Side-chain swaps in a minibinder against an EthD domain-containing protein

The target was an EthD domain-containing protein from Actinomycetes.

Target sequence: MQKFVVVLHHPDVSSATLSPAVRNALSASGATAVSLNVDDADVAPALRFGPGAPITALVSIWTDGEPADVIPVVADAAGEPEPHAYRVTERVRLDLAPVPDGVRTDALAQIALLRRPESMSRDEYLEYWLVHHTPIAIRTQGTVAYVQNVVEDVLTASSPPVAAIVEEHFPMAALTDPHVFYGSAGDDAERARRERELMTSVSRFGADKGLDLVPTSRYSWKL

Starting binder sequence: MLGLRMQLHLLKGLFEDFAEVIEKYPDLNEAEAKQAKEMFKRLQKVKKELEAVADDPDISDEEREERQQLVAEAAELQEKFRKLLAEFEKRQ

The predicted pose of the binder on its target:
């Protein structure tokens, strides 16, 4: 069982993009689950960052199949023939809430794409991020789900060298309320303290350089 | 929502990324190149002004309003620049 992540920039991606026909084609190619994270109207107020063209969606595929069997199905469905794509190792730190197939998860699903700084070896980067940063991220934010995806392979020539893909869920109010985002319950000093601790940790493994932040709605299907 | 100190930190990094993007797309037409240059120059000025008003919890209401306006301008410039990049990438 492998996980592939397809990063899309096409402006018209929506939950309808993963139609029953598309899901059947993925299933026929050996996929057992698929999810969509889409920057849509439900998350419009949120902040977006990134050095390149805006990311509009991210599709995750769990499969025993090969990239060539599933990535083109998503690319064709999205109208984006050369998407960015990655093979990842998933590490679930805080479980996602169970949601029926095709129903929007009741959360802000924040996606971050991270690059490894040239000054850090892969082993140094992964140790800090997975071991030392993880508890800091959990205690400084009001996150209710937390998934770390370690990039093992870059699958398309167009793909930038992303090292990590992070998904965090927050209550919807985090879109506009920093106390909800940081879990600081209206205490301005605590919010500021949490922000400083998080920023210090992010800087230590270069997660503040070349960072993409994409607010999304999440949908998922078992296949 | 990220706090202002984190937003300022990320905006500093974004200036460096924009400079790289402009160099990456050398076939921008004359109007696009002028627009990109003007946006980059304004973003550099906004960054300098934000650094001058630093994230200080004891700032005046006037200073807080100025910081909010500068952040809003930076976000607008970022969005315009990202839309230009999306259009340019369609042509590649």
């Amino acid at each position: 069982m492998q996980k592939f992540v397809v990063v899309l920039h096409h402006p018209d991606v929506s939950s309808a993009t993963l139609s029953p026909a598309v899901r059947n084609a993925l299933s026929a190619s050996g996929a057992t689950a698929v999810s969509l994270n889409v920057d849509d109207a439900d998350v419009a107020p949120a902040l977006r960052f990134g050095p390149g063209a805006p990311i509009t969606a991210l599709v995750s595929i769990w499969t025993d199949g090969e990239p060539a069997d599933v990535i083109p199905v998503v690319a064709d469905a999205a109208g984006e023939p050369e998407p960015h794509a990655y093979r990842v190792t998933e590490r679930v730190r805080l479980d996602l809430a169970p949601v029926p197939d095709g129903v929007r998860t009741d959360a802000l699903a924040q996606i971050a794409l991270l690059r490894r700084p040239e000054s850090m070896s892969r082993d140094e980067y992964l140790e800090y991020w997975l071991v030392h940063h993880t508890p800091i991220a959990i205690r400084t934010q009001g996150t209710v789900a937390y998934v770390q995806n370690v990039v093992e392979d870059v699958l398309t020539a167009s793909s930038p060298p992303v090292a990590a893909i992070v998904e965090e869920h927050f209550p919807m109010a985090a879109l506009t309320d920093p106390h909800v985002f940081y879990g600081s319950a209206g205490d301005d000093a605590e919010r500021a303290r949490r922000e400083r601790e998080l920023m210090t940790s992010v800087s230590r493994f270069g997660a503040d350089k070349g960072l993409d932040l994409v607010p999304t709605s999440r949908y998922s299907w078992k296949l | 929502m990220l706090g202002l100190r984190m937003q300022l930190h990320l905006l500093k990094g974004l200036f460096e990324d924009f400079a790289e993007v402009i160099e990456k797309y050398p076939d921008l037409n004359e109007a696009e190149a002028k627009q990109a240059k003007e946006m980059f120059k304004r973003l550099q000025k906004v960054k300098k002004e934000l650094e001058a008003v630093a994230d200080d919890p004891d700032i005046s209401d006037e200073e807080r309003e100025e910081r909010q306006q500068l952040v809003a301008e930076a976000a607008e410039l970022q969005e315009k620049f990202r839309k230009l990049l999306a259009e340019f990438e369609k042509r590649q």

All structures and binding outcomes described here were computed, not measured.

The first round made the swap H9L in the starting binder, the initial reference. Its His9, in helix 1, lay against target Met199 and hydrogen-bonded to Asp208. Predicted binding was reduced. The variant could not be placed reliably on the target, perhaps because leucine cannot supply that hydrogen bond.

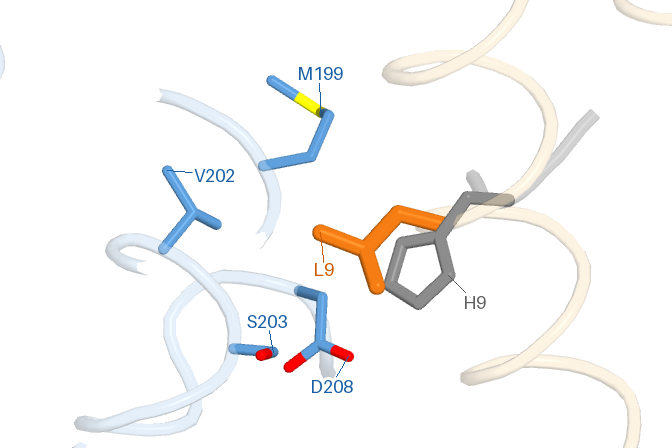
H9L near target Met199, Ser203 and Asp208, with the old side chain gray, the new one orange and target residues blue. In every panel, a dashed line is a polar contact in that particular model; a bond that most other predictions lack is treated as absent in the text.

Round 2 tested E32Q in helix 2, where the binder's Glu32 had no persistent target contact. Predicted affinity fell, and the binding mode became uncertain. The contacts did not explain why.

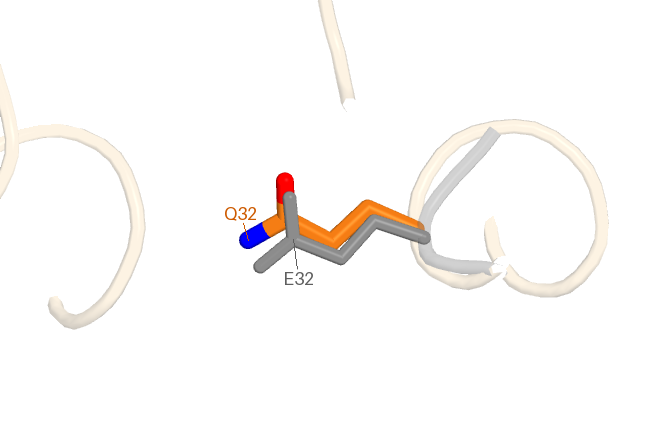
E32Q overlaid on the earlier pose, with no target residue close enough to draw.

Round 3 tried E32Q+R67Y. Like Glu32, the binder's Arg67, in helix 3, lacked a steady partner. Predicted binding was greatly improved, and this variant became the reference. Gln32 only grazed target Pro51, and Tyr67 target Arg191, but the binder shifted: its His9 gained a hydrogen bond to target Ser203, while its Gln78 and Arg82 lost theirs to the backbone of target Arg48 and Gly50. Adding R67Y had reversed the effect of E32Q, possibly by removing a positive charge near target Arg191.

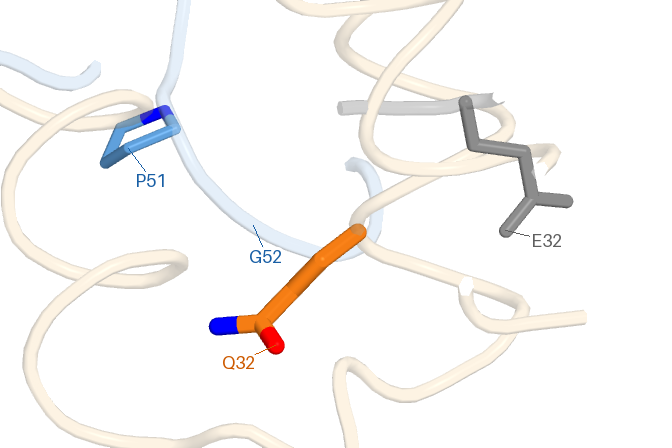
E32Q near target Pro51 and Gly52, with the old binder overlaid on the new pose.

In round 4, M6L+Q32P altered the binder's Gln32, near target Pro51, and Met6, which nestled against Glu195, Leu198 and Met199 on a target helix. Predicted affinity fell sharply, leaving no dependable model. Branched leucine may fit less well than flexible methionine, or proline may have disturbed helix 2.

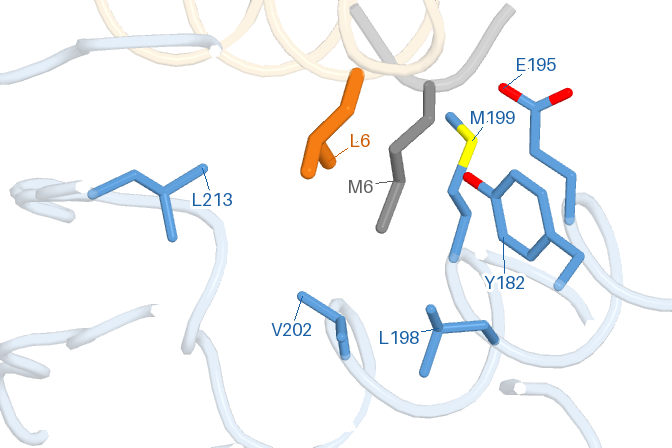
M6L near target Glu195, Leu198 and Met199.

Round 5 introduced E16Q+K47L. The binder's Glu16, in helix 1, formed a salt bridge with target Lys209, whereas its Lys47, in helix 2, had no lasting contact. The pair was predicted to impair binding severely. No clear arrangement emerged; loss of the salt bridge was a plausible but unisolated cause.

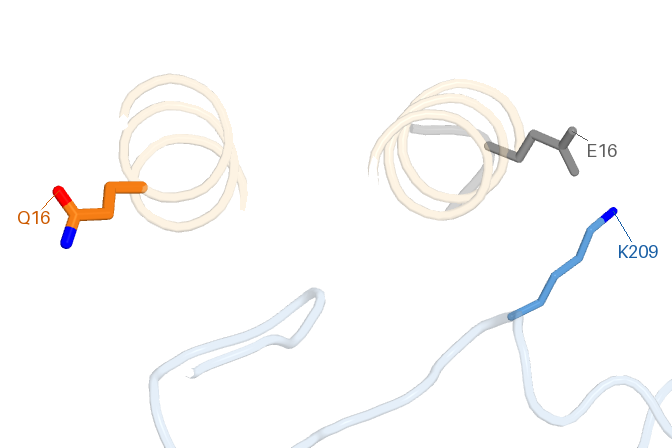
E16Q overlaid on the earlier pose, beside target Lys209.

In round 6, D17E lengthened a helix 1 side chain that hydrogen-bonded to the backbone of target Gly210. Predicted binding was essentially unchanged, and the swap was not kept. Glu17 merely brushed target Pro51 and Gly210, but a new bond from the backbone of binder Leu4 to target Glu195 may have compensated.

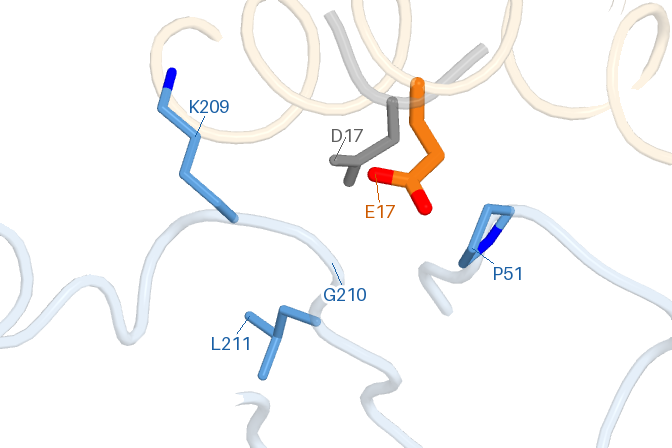
D17E near target Pro51 and Gly210.

Round 7 applied L10F to a helix 1 leucine seated among target Phe49, Asp208 and Leu211. The swap was predicted to destabilize the complex strongly. New contacts could not be assigned, but the aromatic ring was probably too bulky for this space.

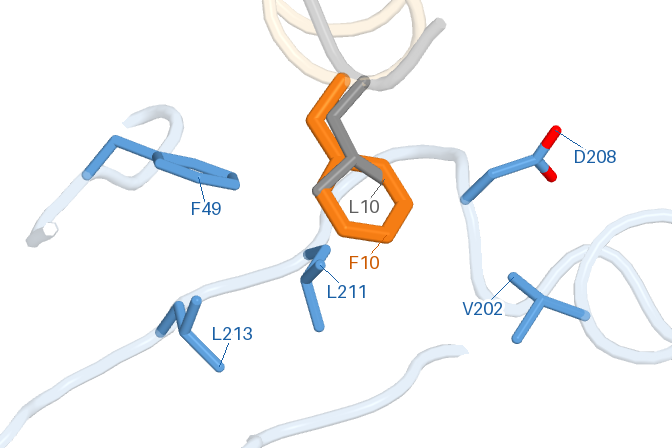
L10F near target Phe49, Asp208 and Leu211.

Round 8 made G13P+F18Y in helix 1, where Gly13 skimmed target Asp208 and Lys209, and Phe18 rested on target Pro51. Predicted binding was greatly reduced, and the binder's placement was uncertain. Proline could have kinked the helix, although the added tyrosine hydroxyl could also have been at fault.

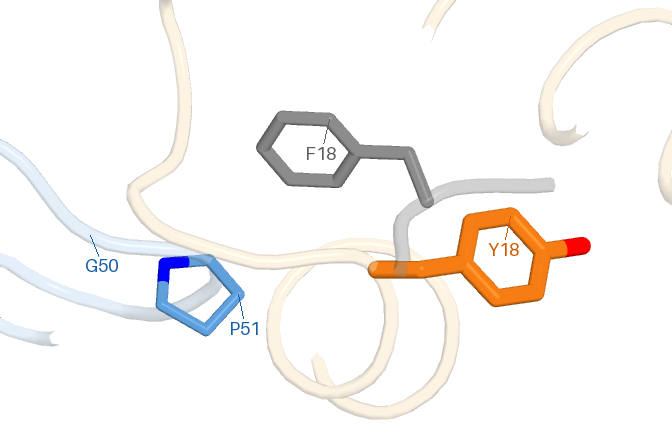
F18Y overlaid on the earlier pose, near target Gly50 and Pro51.

In round 9, L11N replaced a helix 1 leucine that leaned on target Phe49. Predicted affinity fell steeply, with no reliable bound structure. Small, polar asparagine was probably a poor partner for the nonpolar ring.

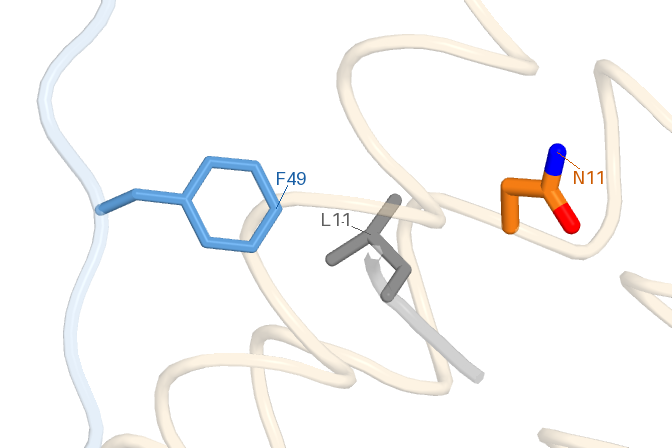
L11N overlaid on the earlier pose, beside target Phe49.

Round 10, L11W+E16Y, changed the binder residues that met target Phe49 and Lys209, respectively. Predicted binding was much reduced, and the interface could not be defined. Tryptophan may have been too large, and tyrosine could not preserve the salt bridge, but their effects were not separated.

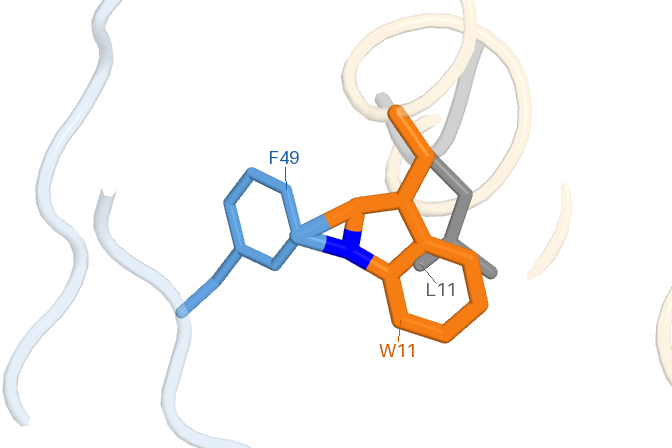
L11W beside target Phe49.

Round 11 placed L2P in the binder's N-terminal loop, where Leu2 touched target Leu47 and Phe181. Predicted affinity rose, making this the reference. Pro2 kept both contacts, and the backbone of binder Gly3 gained a hydrogen bond to target Glu195. Proline restricts backbone rotation and may have held the loop in a suitable shape.

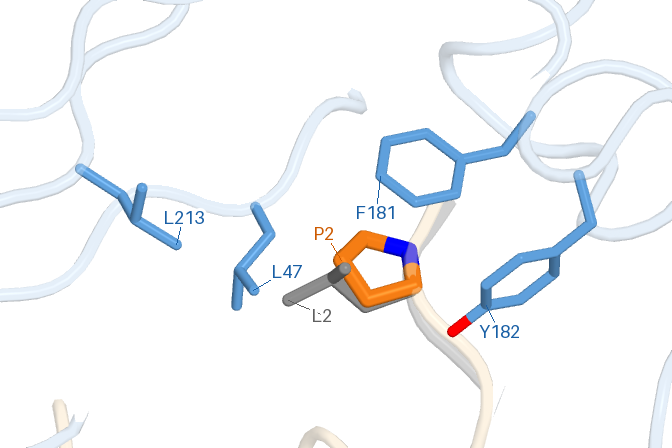
L2P near target Leu47 and Phe181.

Round 12 combined H9L+D17E. The binder's His9 contacted target Met199 and hydrogen-bonded to Ser203 and Asp208, while its Asp17 bonded to the backbone of target Gly210. The pair was predicted to improve binding and was carried forward. Those hydrogen bonds disappeared, but Leu9 still lay against target Met199 and Asp208, and Glu17 settled on target Pro51. Binder Gln7 also gained contact with target Leu47 and Phe49, and binder Leu14 with target Gly210. Neither swap had helped alone in earlier references, so the benefit probably depended on their pairing or on swaps adopted since.

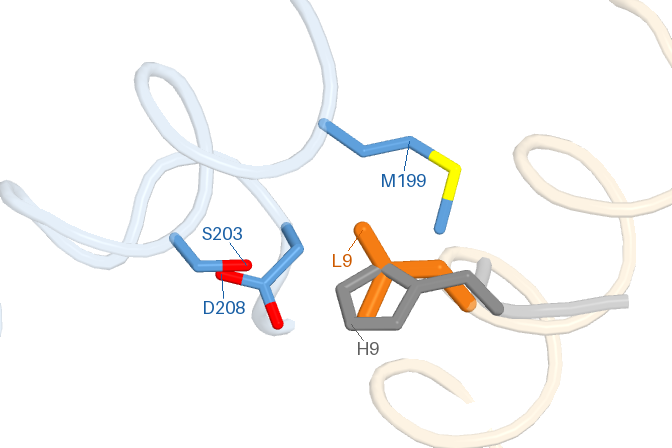
H9L near target Met199, Ser203 and Asp208.

Round 13 tested G13A+E66Y. The binder's Gly13 lightly touched the target loop from Asp208 to Gly210, and its Glu66, in helix 3, formed a salt bridge with target Arg196. A large fall in predicted affinity followed, with no trustworthy model. Either the lost charge pair or the added methyl group could have contributed.

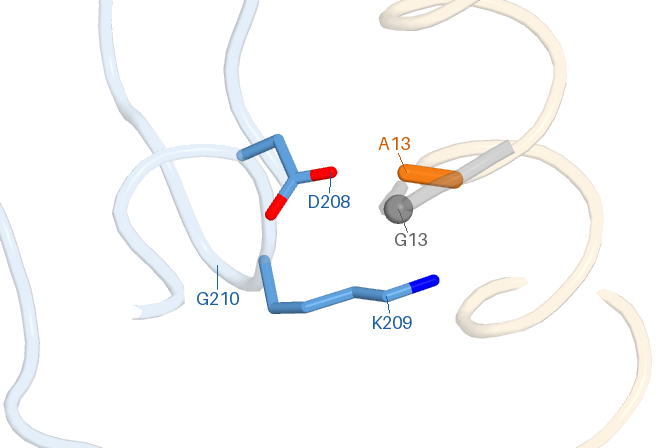
G13A near target Asp208, Lys209 and Gly210.

In round 14, P2M+G13H replaced the same glycine along with binder Pro2, which sat against target Phe181. Predicted binding was about the same, and the reference stood. Met2 made only glancing contacts, whereas His13 hydrogen-bonded to target Asp208 and lay against Lys209. A gain may have offset a loss; in any case, size alone did not appear to exclude a side chain at position 13.

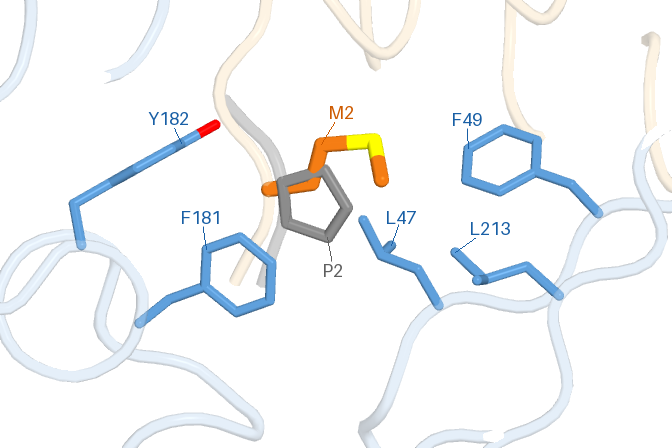
P2M near target Leu47, Phe49 and Phe181.

Round 15 made M1L+L9K. Binder Met1 touched target Leu47 and Thr176 and shared a backbone hydrogen bond with Ala174, while binder Leu9 covered target Met199 and Asp208. The swaps were predicted to destabilize the complex markedly. Leu1 kept the backbone bond but lost target Leu47, and Lys9 added a salt bridge to target Asp208. The lost packing, or the cost of stripping water from lysine, may have outweighed that bridge.

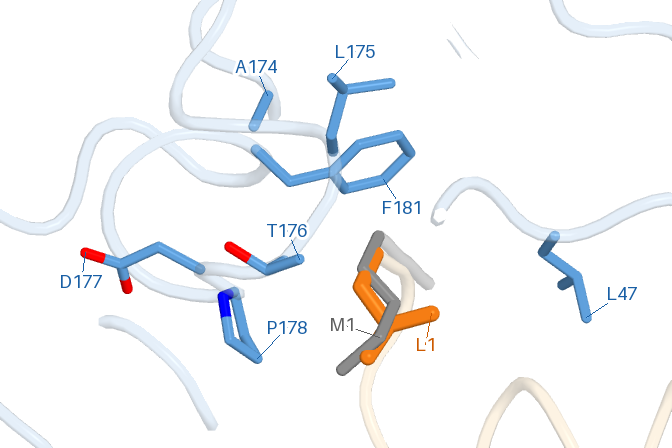
M1L near target Leu47, Ala174 and Thr176.

In round 16, L10K+L14N changed helix 1, where Leu10 met target Phe49, Asp208 and Leu211, and Leu14 met target Phe49, Gly50, Pro51 and Gly210. Predicted affinity fell far below that of the reference. No binding mode could be established, probably because polar side chains broke up a hydrophobic patch, though neither swap was tested alone.

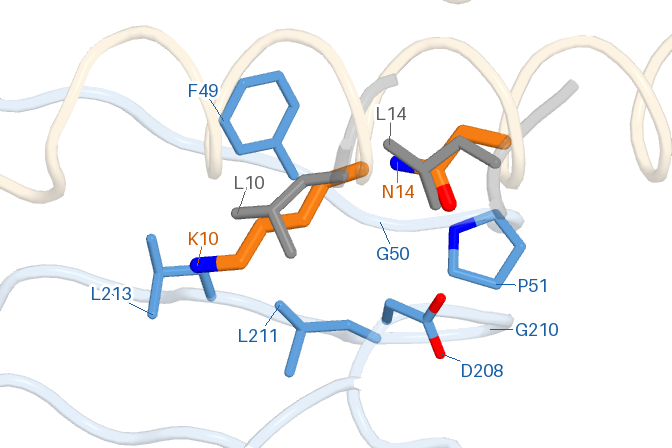
L10K+L14N near target Phe49, Pro51, Asp208 and Leu211.

Round 17 tried L9R+A31K, replacing binder Leu9, beside target Met199 and Asp208, and Ala31 in helix 2, which rested on target Ala53. The pair was predicted to impair binding greatly. Arg9 formed a salt bridge with target Asp208 and a hydrogen bond to the Met199 backbone, while Lys31 scarcely reached target Ala53. A partly buried charge at position 9 may again have been costly, but so may the loss of alanine's close fit.

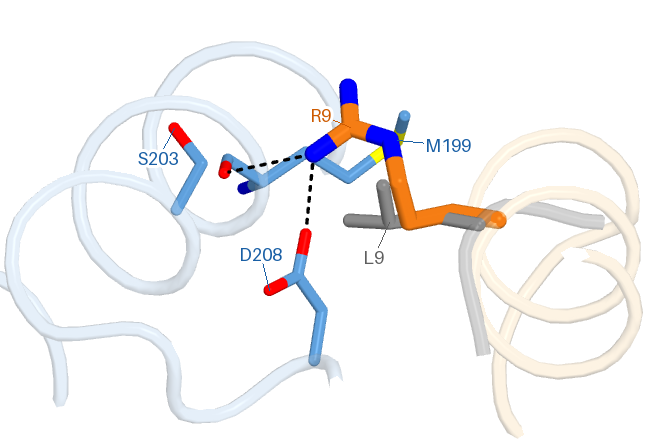
L9R near target Met199, Ser203 and Asp208.

The best design was that of round 12, carrying L2P+H9L+D17E+E32Q+R67Y. Its interface was modelled with confidence, and its predicted binding was greatly improved over the start.

Final binder sequence: MPGLRMQLLLLKGLFEEFAEVIEKYPDLNEAQAKQAKEMFKRLQKVKKELEAVADDPDISDEEREEYQQLVAEAAELQEKFRKLLAEFEKRQ

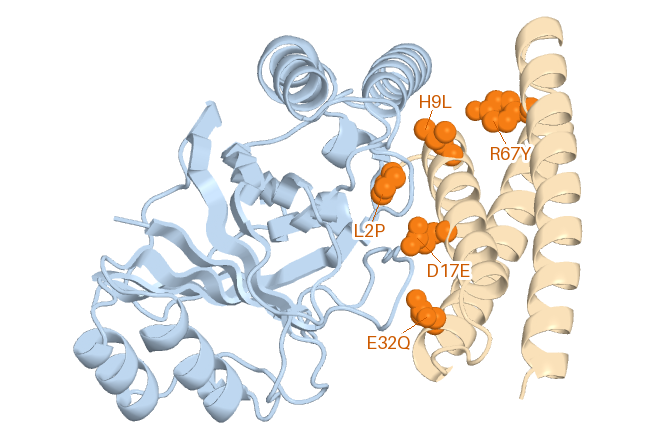
The final complex, with the target pale blue, the binder pale orange and side chains that differ from the start as orange spheres.

Overall, the predictions favored a hydrophobic face on binder helix 1: Met6 against target Leu198 and Met199, leucines at 10, 11 and 14 around target Phe49, and Phe18 on target Pro51. They favored an N-terminal Met1 and Pro2, with the nearby binder backbone hydrogen-bonded to target Ala174, Tyr182 and Glu195. Binder Leu9 with Glu17, and Gln32 with Tyr67, were favored as pairs.

The clearest things to avoid were an aromatic ring at binder position 10 and a small polar residue at 11. Less certainly, because the evidence came from paired swaps, the predictions disfavored proline within the binder's helices, positive charge at position 9, and removal of the acidic side chains at 16 and 66 that faced target Lys209 and Arg196.